Biochemist: The target is carbon monoxide dehydrogenase subunit G from Pseudomonadota.

Target sequence: MELNGEQLIAAPIPDVWKGLNDIDVLAKSIPGCEEISRVSPEEIHAKVMFKIGPVRARFSGKLFLSDVIPDQSCSMAFEGSGGAAGFAKGRSRVELKPAEGGTLVSYTTEASIGGKLGQIGGRLISASAKKIADDFFQRFAKELGGEVVPLESDPQE

Starting minibinder: SHYNFYHLGYDPREMRLAVKDVLKIVSKRGYDEEELEKELEERLKKVKTFEEFLDVLFEIVFKYQ

Predicted starting complex, target first:
Amino acid sequence: MELNGEQLIAAPIPDVWKGLNDIDVLAKSIPGCEEISRVSPEEIHAKVMFKIGPVRARFSGKLFLSDVIPDQSCSMAFEGSGGAAGFAKGRSRVELKPAEGGTLVSYTTEASIGGKLGQIGGRLISASAKKIADDFFQRFAKELGGEVVPLESDPQE
Amino acid sequence: SHYNFYHLGYDPREMRLAVKDVLKIVSKRGYDEEELEKELEERLKKVKTFEEFLDVLFEIVFKYQ
């Protein structure tokens, strides 16, 4: 499964970077977040209640940070388990760039999805992950006192 | 099948491909593809959000195990 995207956030880069590294901001930005803690500078643990179609599942996950360039970029390795619902393991990279109206946040993600969730197909999983990412950035921008600036407003068919 | 996905905030081509993927997955389980396509068309006409679109597709995949 692959997921790539961009979000324009109406806030300066230092504020966006600070928010992405603030455990309290992350706790409020992650839909369904029940617990989140930083166990070391490079390692974050979280428990999240995900709604996946008609199924609700608790996922316990770990995030391992690497290649951190403050105010610029970060790489992440992640793994999570929801018991019978399945598991996920993968990598992401996040980059911040200046843009008109704020900060352009670009992300690229690769993940392996297994268990029951792995049986629904990669495209549907990627579409669901996109929804979760969009929800995260909407909440995240609110926590910074701003908003997500639409890049993909419709007018196209 | 002519789906109006342009106002749901996701790539309409990817959404149409996701529908085809679901039909393929469920058809391989032995269910009638024409009946499934009719059910999907009826339900997908009514979706107003991307979340509802995903809900419909997940419900079909889990209904026809």
């Amino acid at each position: 499964m692959e997921l790539n995207g961009e979000q324009l956030i109406a806030a300066p880069i230092p504020d966006v970077w600070k928010g992405l590294n603030d455990i309290d901001v992350l706790a409020k930005s992650i839909p369904g977040c029940e617990e989140i803690s930083r166990v070391s500078p490079e390692e974050i643990h979280a428990k999240v209640m995900f709604k996946i179609g008609p199924v609700r599942a608790r996922f316990s996950g770990k995030l391992f940070l690497s290649d951190v360039i403050p105010d610029q970029s970060c790489s992440m390795a992640f793994e999570g388990s929801g018991g019978a619902a399945g598991f996920a393991k993968g990598r992401s990279r996040v980059e911040l760039k200046p843009a008109e109206g704020g900060t352009l946040v670009s992300y690229t993600t690769e993940a392996s999805i297994g268990g029951k969730l792995g049986q629904i197909g990669g495209r549907l999983i990627s579409a669901s992950a996109k929804k979760i990412a969009d929800d995260f950035f909407q909440r995240f921008a609110k926590e910074l006192g701003g908003e997500v600036v639409p890049l993909e407003s419709d007018p196209q068919e | 099948s002519h789906y109006n996905f342009y106002h749901l905030g996701y790539d309409p081509r990817e959404m149409r491909l996701a529908v085809k993927d679901v039909l393929k997955i469920v058809s391989k389980r032995g269910y009638d593809e024409e009946e499934l396509e009719k059910e999907l068309e009826e339900r997908l006409k009514k979706v107003k959000t991307f979340e509802e679109f995903l809900d419909v597709l997940f419900e079909i995949v889990f209904k026809y195990q």

Structural biologist: The structures are computed rather than measured, so read every effect on binding as a prediction.

Biochemist: Does I25L leave predicted binding better or worse than in our starting template?

Structural biologist: Neither; it looks about equal. In the binder's helix 1, isoleucine grazes target I120 and G121, and the similarly sized leucine only brushes Q119 and I120. The template keeps I25.

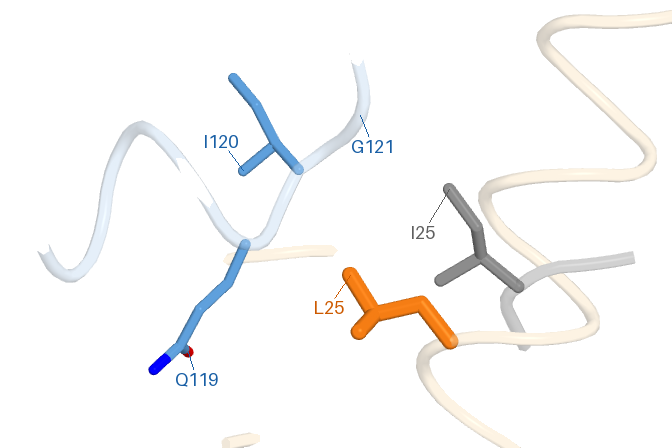
I25L beside target Q119, I120 and G121, with the old side chain gray, the new one orange and target residues blue. Here and below, any dashes link polar atoms that lie close in one sampled model; the description keeps to bonds found in a majority of the models.

Biochemist: Assess whether D32S damages binding.

Structural biologist: It doesn't; predicted binding is stable. Neither aspartate nor serine at this loop position makes a lasting contact with the target, and D32 stays.

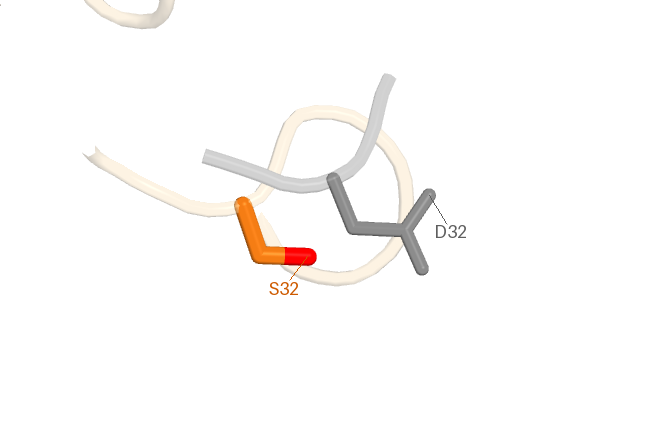
D32S, with no target residue near enough to draw.

Biochemist: Would L54M likely compromise the binder's hold?

Structural biologist: Unlikely; the modeled hold stays about the same. Leucine in helix 3 skims target L124, A127, S128 and K131. Methionine settles against L124, but contacts elsewhere are both gained and lost, perhaps canceling out. L54 stays.

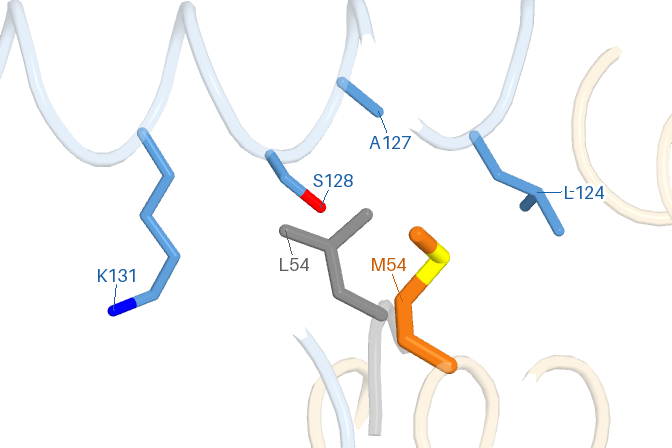
L54M with target L124, A127, S128 and K131.

Biochemist: Does V61L improve binding, or is it a liability?

Structural biologist: Neither; it's predicted to be neutral. Both hydrophobic side chains reach target I120 from helix 3, although with leucine the binder's neighboring F62 loses contact with target K116 and I120. We keep V61.

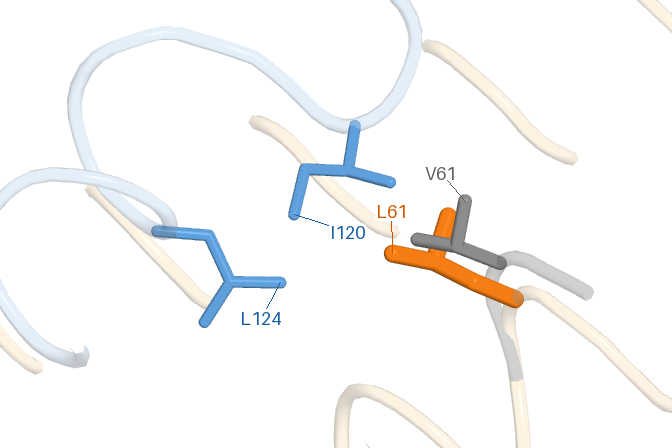
V61L with target I120 and L124.

Biochemist: If we make Y6F, do we lose affinity?

Structural biologist: No, predicted affinity is kept. This loop residue has no consistent target partner with or without its hydroxyl, and the template is unchanged.

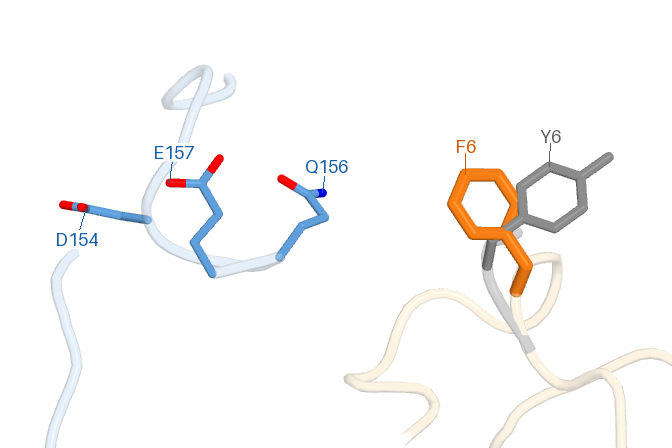
Y6F with target D154, Q156 and E157.

Biochemist: Is the D55Y mutant predicted to improve on the template?

Structural biologist: Yes, by a large margin. Aspartate in helix 3 forms a salt bridge with target K51, whereas tyrosine lies against the target's G53 and P54 loop. Glycine's exposed backbone and proline's ring plausibly suit an aromatic face, repaying the lost charge pair. Binder F58 also trades target G53 for V55, and binder A18 loses target R123. D55Y enters the template.

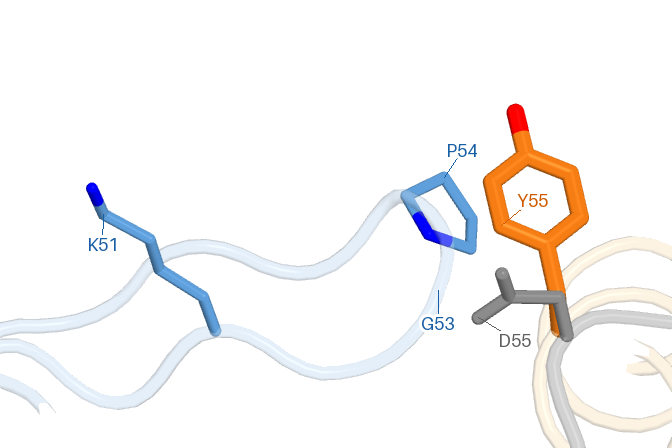
D55Y with target K51, G53 and P54.

Biochemist: Tell me whether E59Q makes binding better or worse.

Structural biologist: Worse, by prediction. Glutamate in helix 3 only grazes target P54, while glutamine rests against it more fully, so the contacts don't explain the decline. E59 stays.

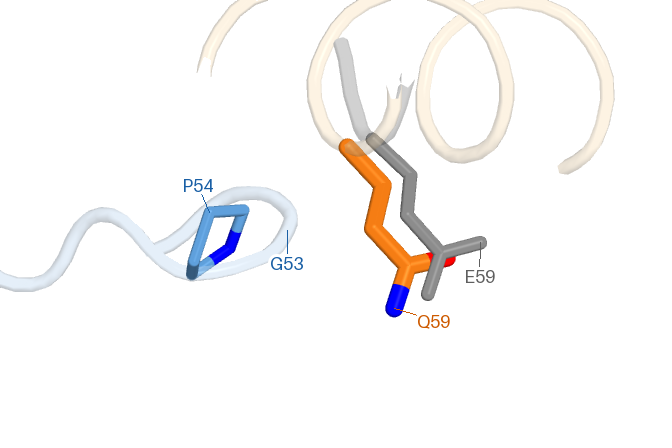
E59Q with target G53 and P54.

Biochemist: Does F62W damage binding?

Structural biologist: It does; predicted binding suffers badly. Either ring on helix 3 meets target V55, K116 and I120, so the partners alone give no explanation. The larger indole may fit poorly between the target's strand and helix. We keep F62.

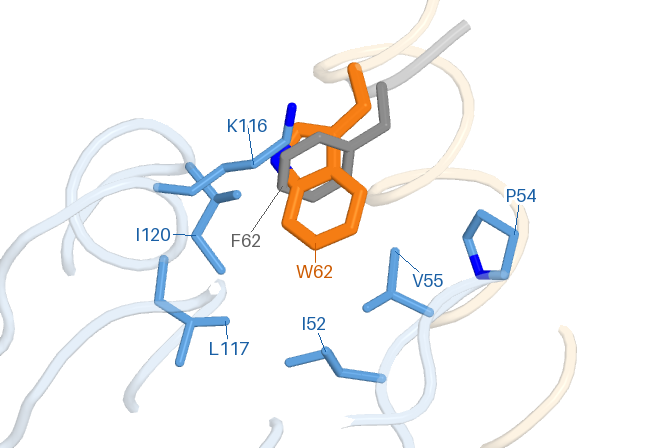
F62W amid target residues including V55, K116 and I120.

Biochemist: Would F58I likely loosen the hold on the target?

Structural biologist: Unlikely; the hold is predicted to tighten. Phenylalanine in helix 3 touches target I52, P54, V55, I120, L124 and S128. Isoleucine retains I52, P54 and I120 and adds G53, while binder A18 regains target R123. A smaller, branched side chain may let the binder seat better on this largely nonpolar patch. F58I joins D55Y in the template.

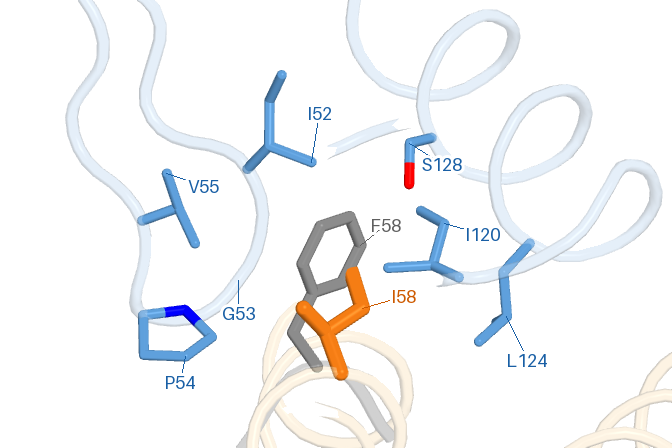
F58I amid target residues including I52, G53, P54 and I120.

Biochemist: Is I25Y an improvement or a liability?

Structural biologist: It's a serious predicted liability. Isoleucine in helix 1 lightly touches target Q119, I120 and G121, but the tyrosine mutant can't be placed reliably on the target, leaving no new contacts to interpret. Since leucine is tolerated, bulk may be the trouble. I25 stays.

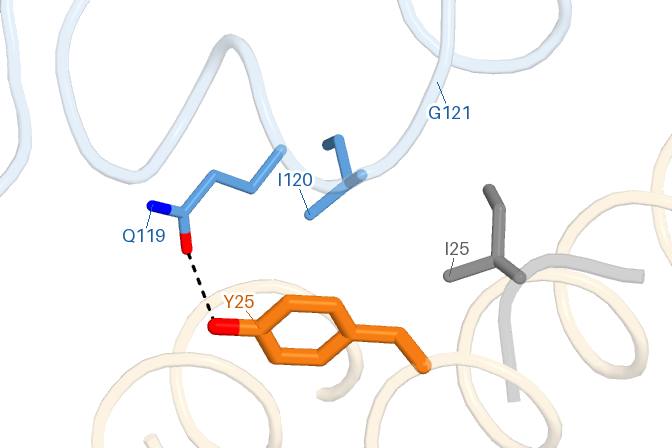
I25Y with target Q119, I120 and G121.

Biochemist: Do we lose affinity with F62D?

Structural biologist: Yes, predicted affinity falls sharply. Phenylalanine lies against target V55, K116 and I120; with aspartate, no dependable bound arrangement emerges. A short, charged group is probably a poor cover for that greasy surface, despite the nearby lysine. Together with tryptophan's result, this suggests that both size and hydrophobicity matter. F62 remains.

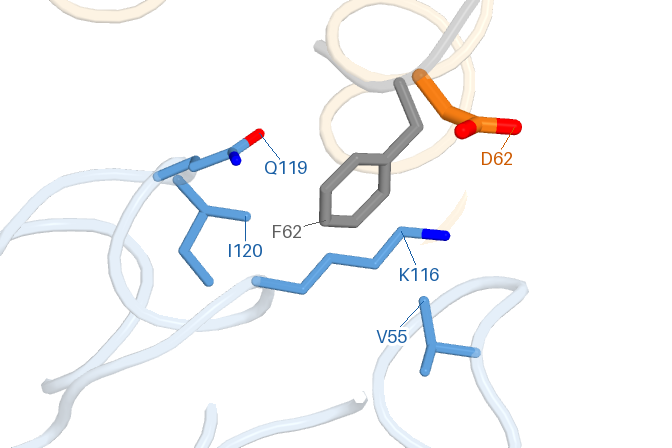
F62D laid onto the earlier template's pose, with target V55, K116, Q119 and I120.

Biochemist: Is the A18I mutant expected to be an improvement on the template?

Structural biologist: Yes, a predicted improvement. Alanine in helix 1 contacts only target R123, while isoleucine reaches L124 too. Its extra carbons probably fill space beside the leucine and the arginine's nonpolar stem. A18I is carried forward.

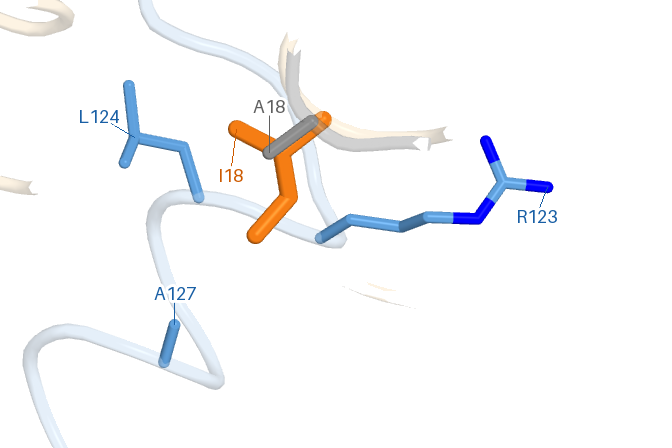
A18I with target R123, L124 and A127.

Biochemist: Does I18W leave binding better or worse?

Structural biologist: Far worse, in the prediction. Isoleucine nestles against target R123 and L124, whereas the tryptophan mutant has no trustworthy placement. Across alanine, isoleucine and tryptophan, the pattern suggests a space that rewards filling but has limited room. I18 stays.

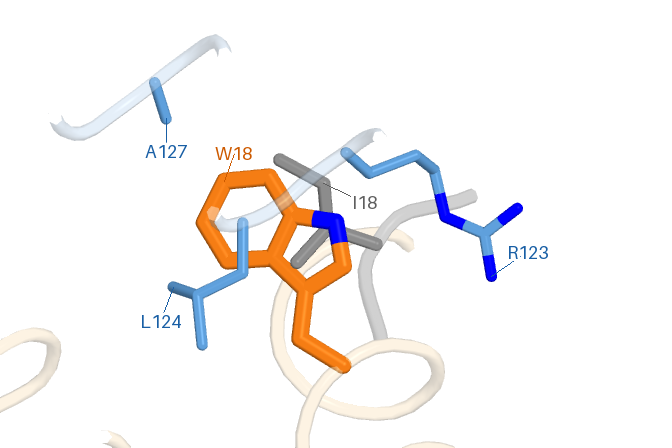
I18W with target R123, L124 and A127.

Biochemist: Assess whether Y10V harms binding.

Structural biologist: It does; computed binding suffers greatly. Tyrosine extends from a binder loop to target A127 and K130, while valine, probably too short, makes no sustained contact. Other contacts shift too: binder F50 loses target K131, and binder Y55 trades target P54 for I52. A new hydrogen bond from binder R29 to target Q119 apparently can't compensate. We keep Y10.

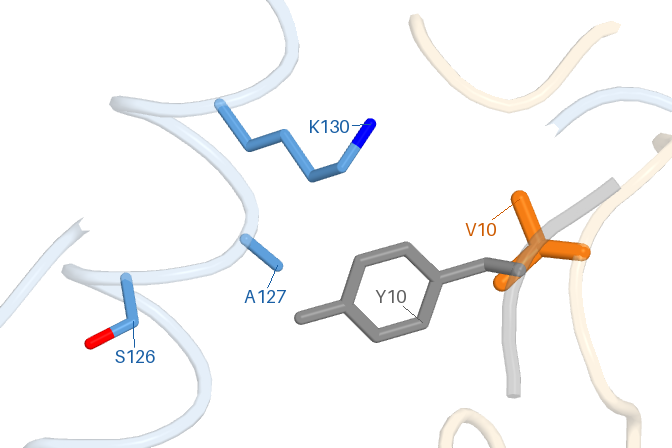
Y10V with target S126, A127 and K130.

Biochemist: Would I25Y compromise the hold now that the template carries I18?

Structural biologist: Yes, it's predicted to weaken it severely. This time tyrosine presses against target Q119 and I120, which isoleucine merely brushes. But binder Y10 loses target K130, and binder Y55 leaves target G53 and P54 for I52. The bulky ring may gain its own contacts by nudging the binder off more valuable ones. I25 stays again.

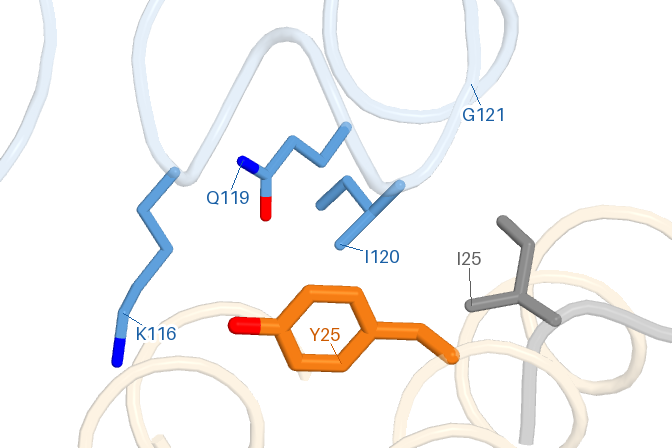
I25Y with target K116, Q119, I120 and G121.

Biochemist: Does Q65R help binding, or is it a liability?

Structural biologist: Neither; the modeled effect is neutral. At the binder's C-terminus, glutamine and arginine both just skim target K116 and Q119, perhaps too loosely for the added charge to matter. Q65 stays.

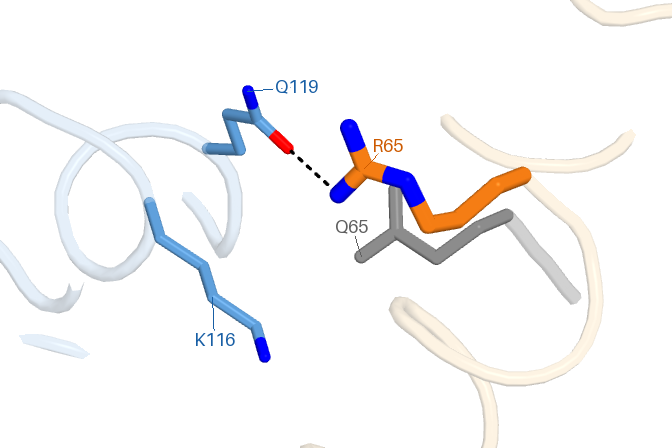
Q65R with target K116 and Q119.

Biochemist: If we make R29L, does affinity drop?

Structural biologist: Yes, predicted affinity falls. Arginine in helix 1 grazes target Q119, and leucine finds no regular partner. Binder Q65 picks up that glutamine, but binder Y55 and I58 both lose target P54, and I58 also loses G53. The cost may therefore come from a looser fit on the target's loop. We keep R29.

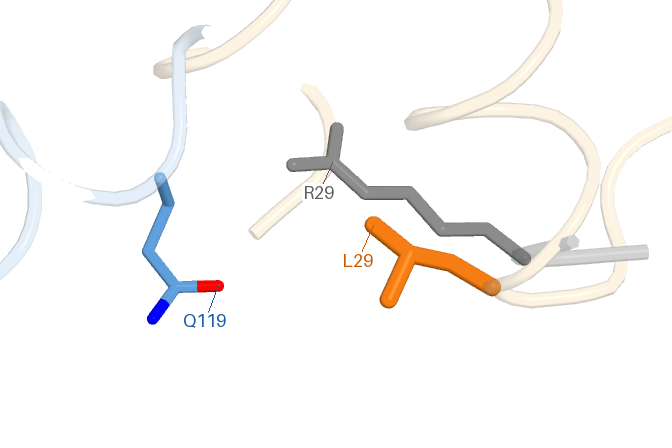
R29L with target Q119.

Biochemist: Which design comes out best overall?

Structural biologist: The A18I/D55Y/F58I mutant. It is predicted to bind far better than the starting design, and its interface is modeled with confidence.

Its sequence: SHYNFYHLGYDPREMRLIVKDVLKIVSKRGYDEEELEKELEERLKKVKTFEEFLYVLIEIVFKYQ

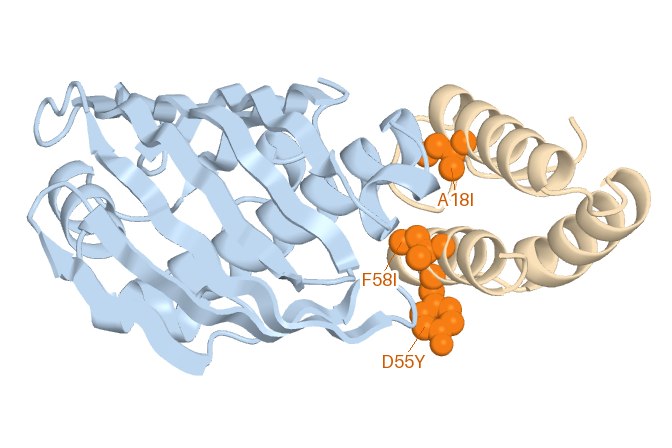
The final complex, with the target pale blue, the binder pale orange and the A18I/D55Y/F58I side chains as orange spheres.

Biochemist: So what does this target want from a binder?

Structural biologist: The predictions favor well-fitted, mostly nonpolar side chains across two target regions, I52 through V55 and the helical surface from K116 to K131. The three retained mutations supply an aromatic ring at binder 55 for target G53 and P54, a compact branched residue at 58 spanning that loop and target I120 and L124, and a medium-sized hydrophobic residue at 18 for target R123 and L124.

They also favor keeping binder F62 against target V55, K116 and I120, and binder Y10 against target A127 and K130, along with the binder's E59 and R29, whose roles are less clear. Binder D21 forms a salt bridge with target R123, and binder L17, F50, E51 and L57 add packing, though no mutation here tests those five. Binder L54 and V61 tolerate conservative hydrophobic swaps without gain.

The predictions argue against tryptophan at binder 18 or 62, tyrosine at 25, aspartate at 62 and a short side chain like valine at 10. They appear to reward a side chain that fits its space and leaves the rest of the binder seated, even when a bigger one would touch more of the target.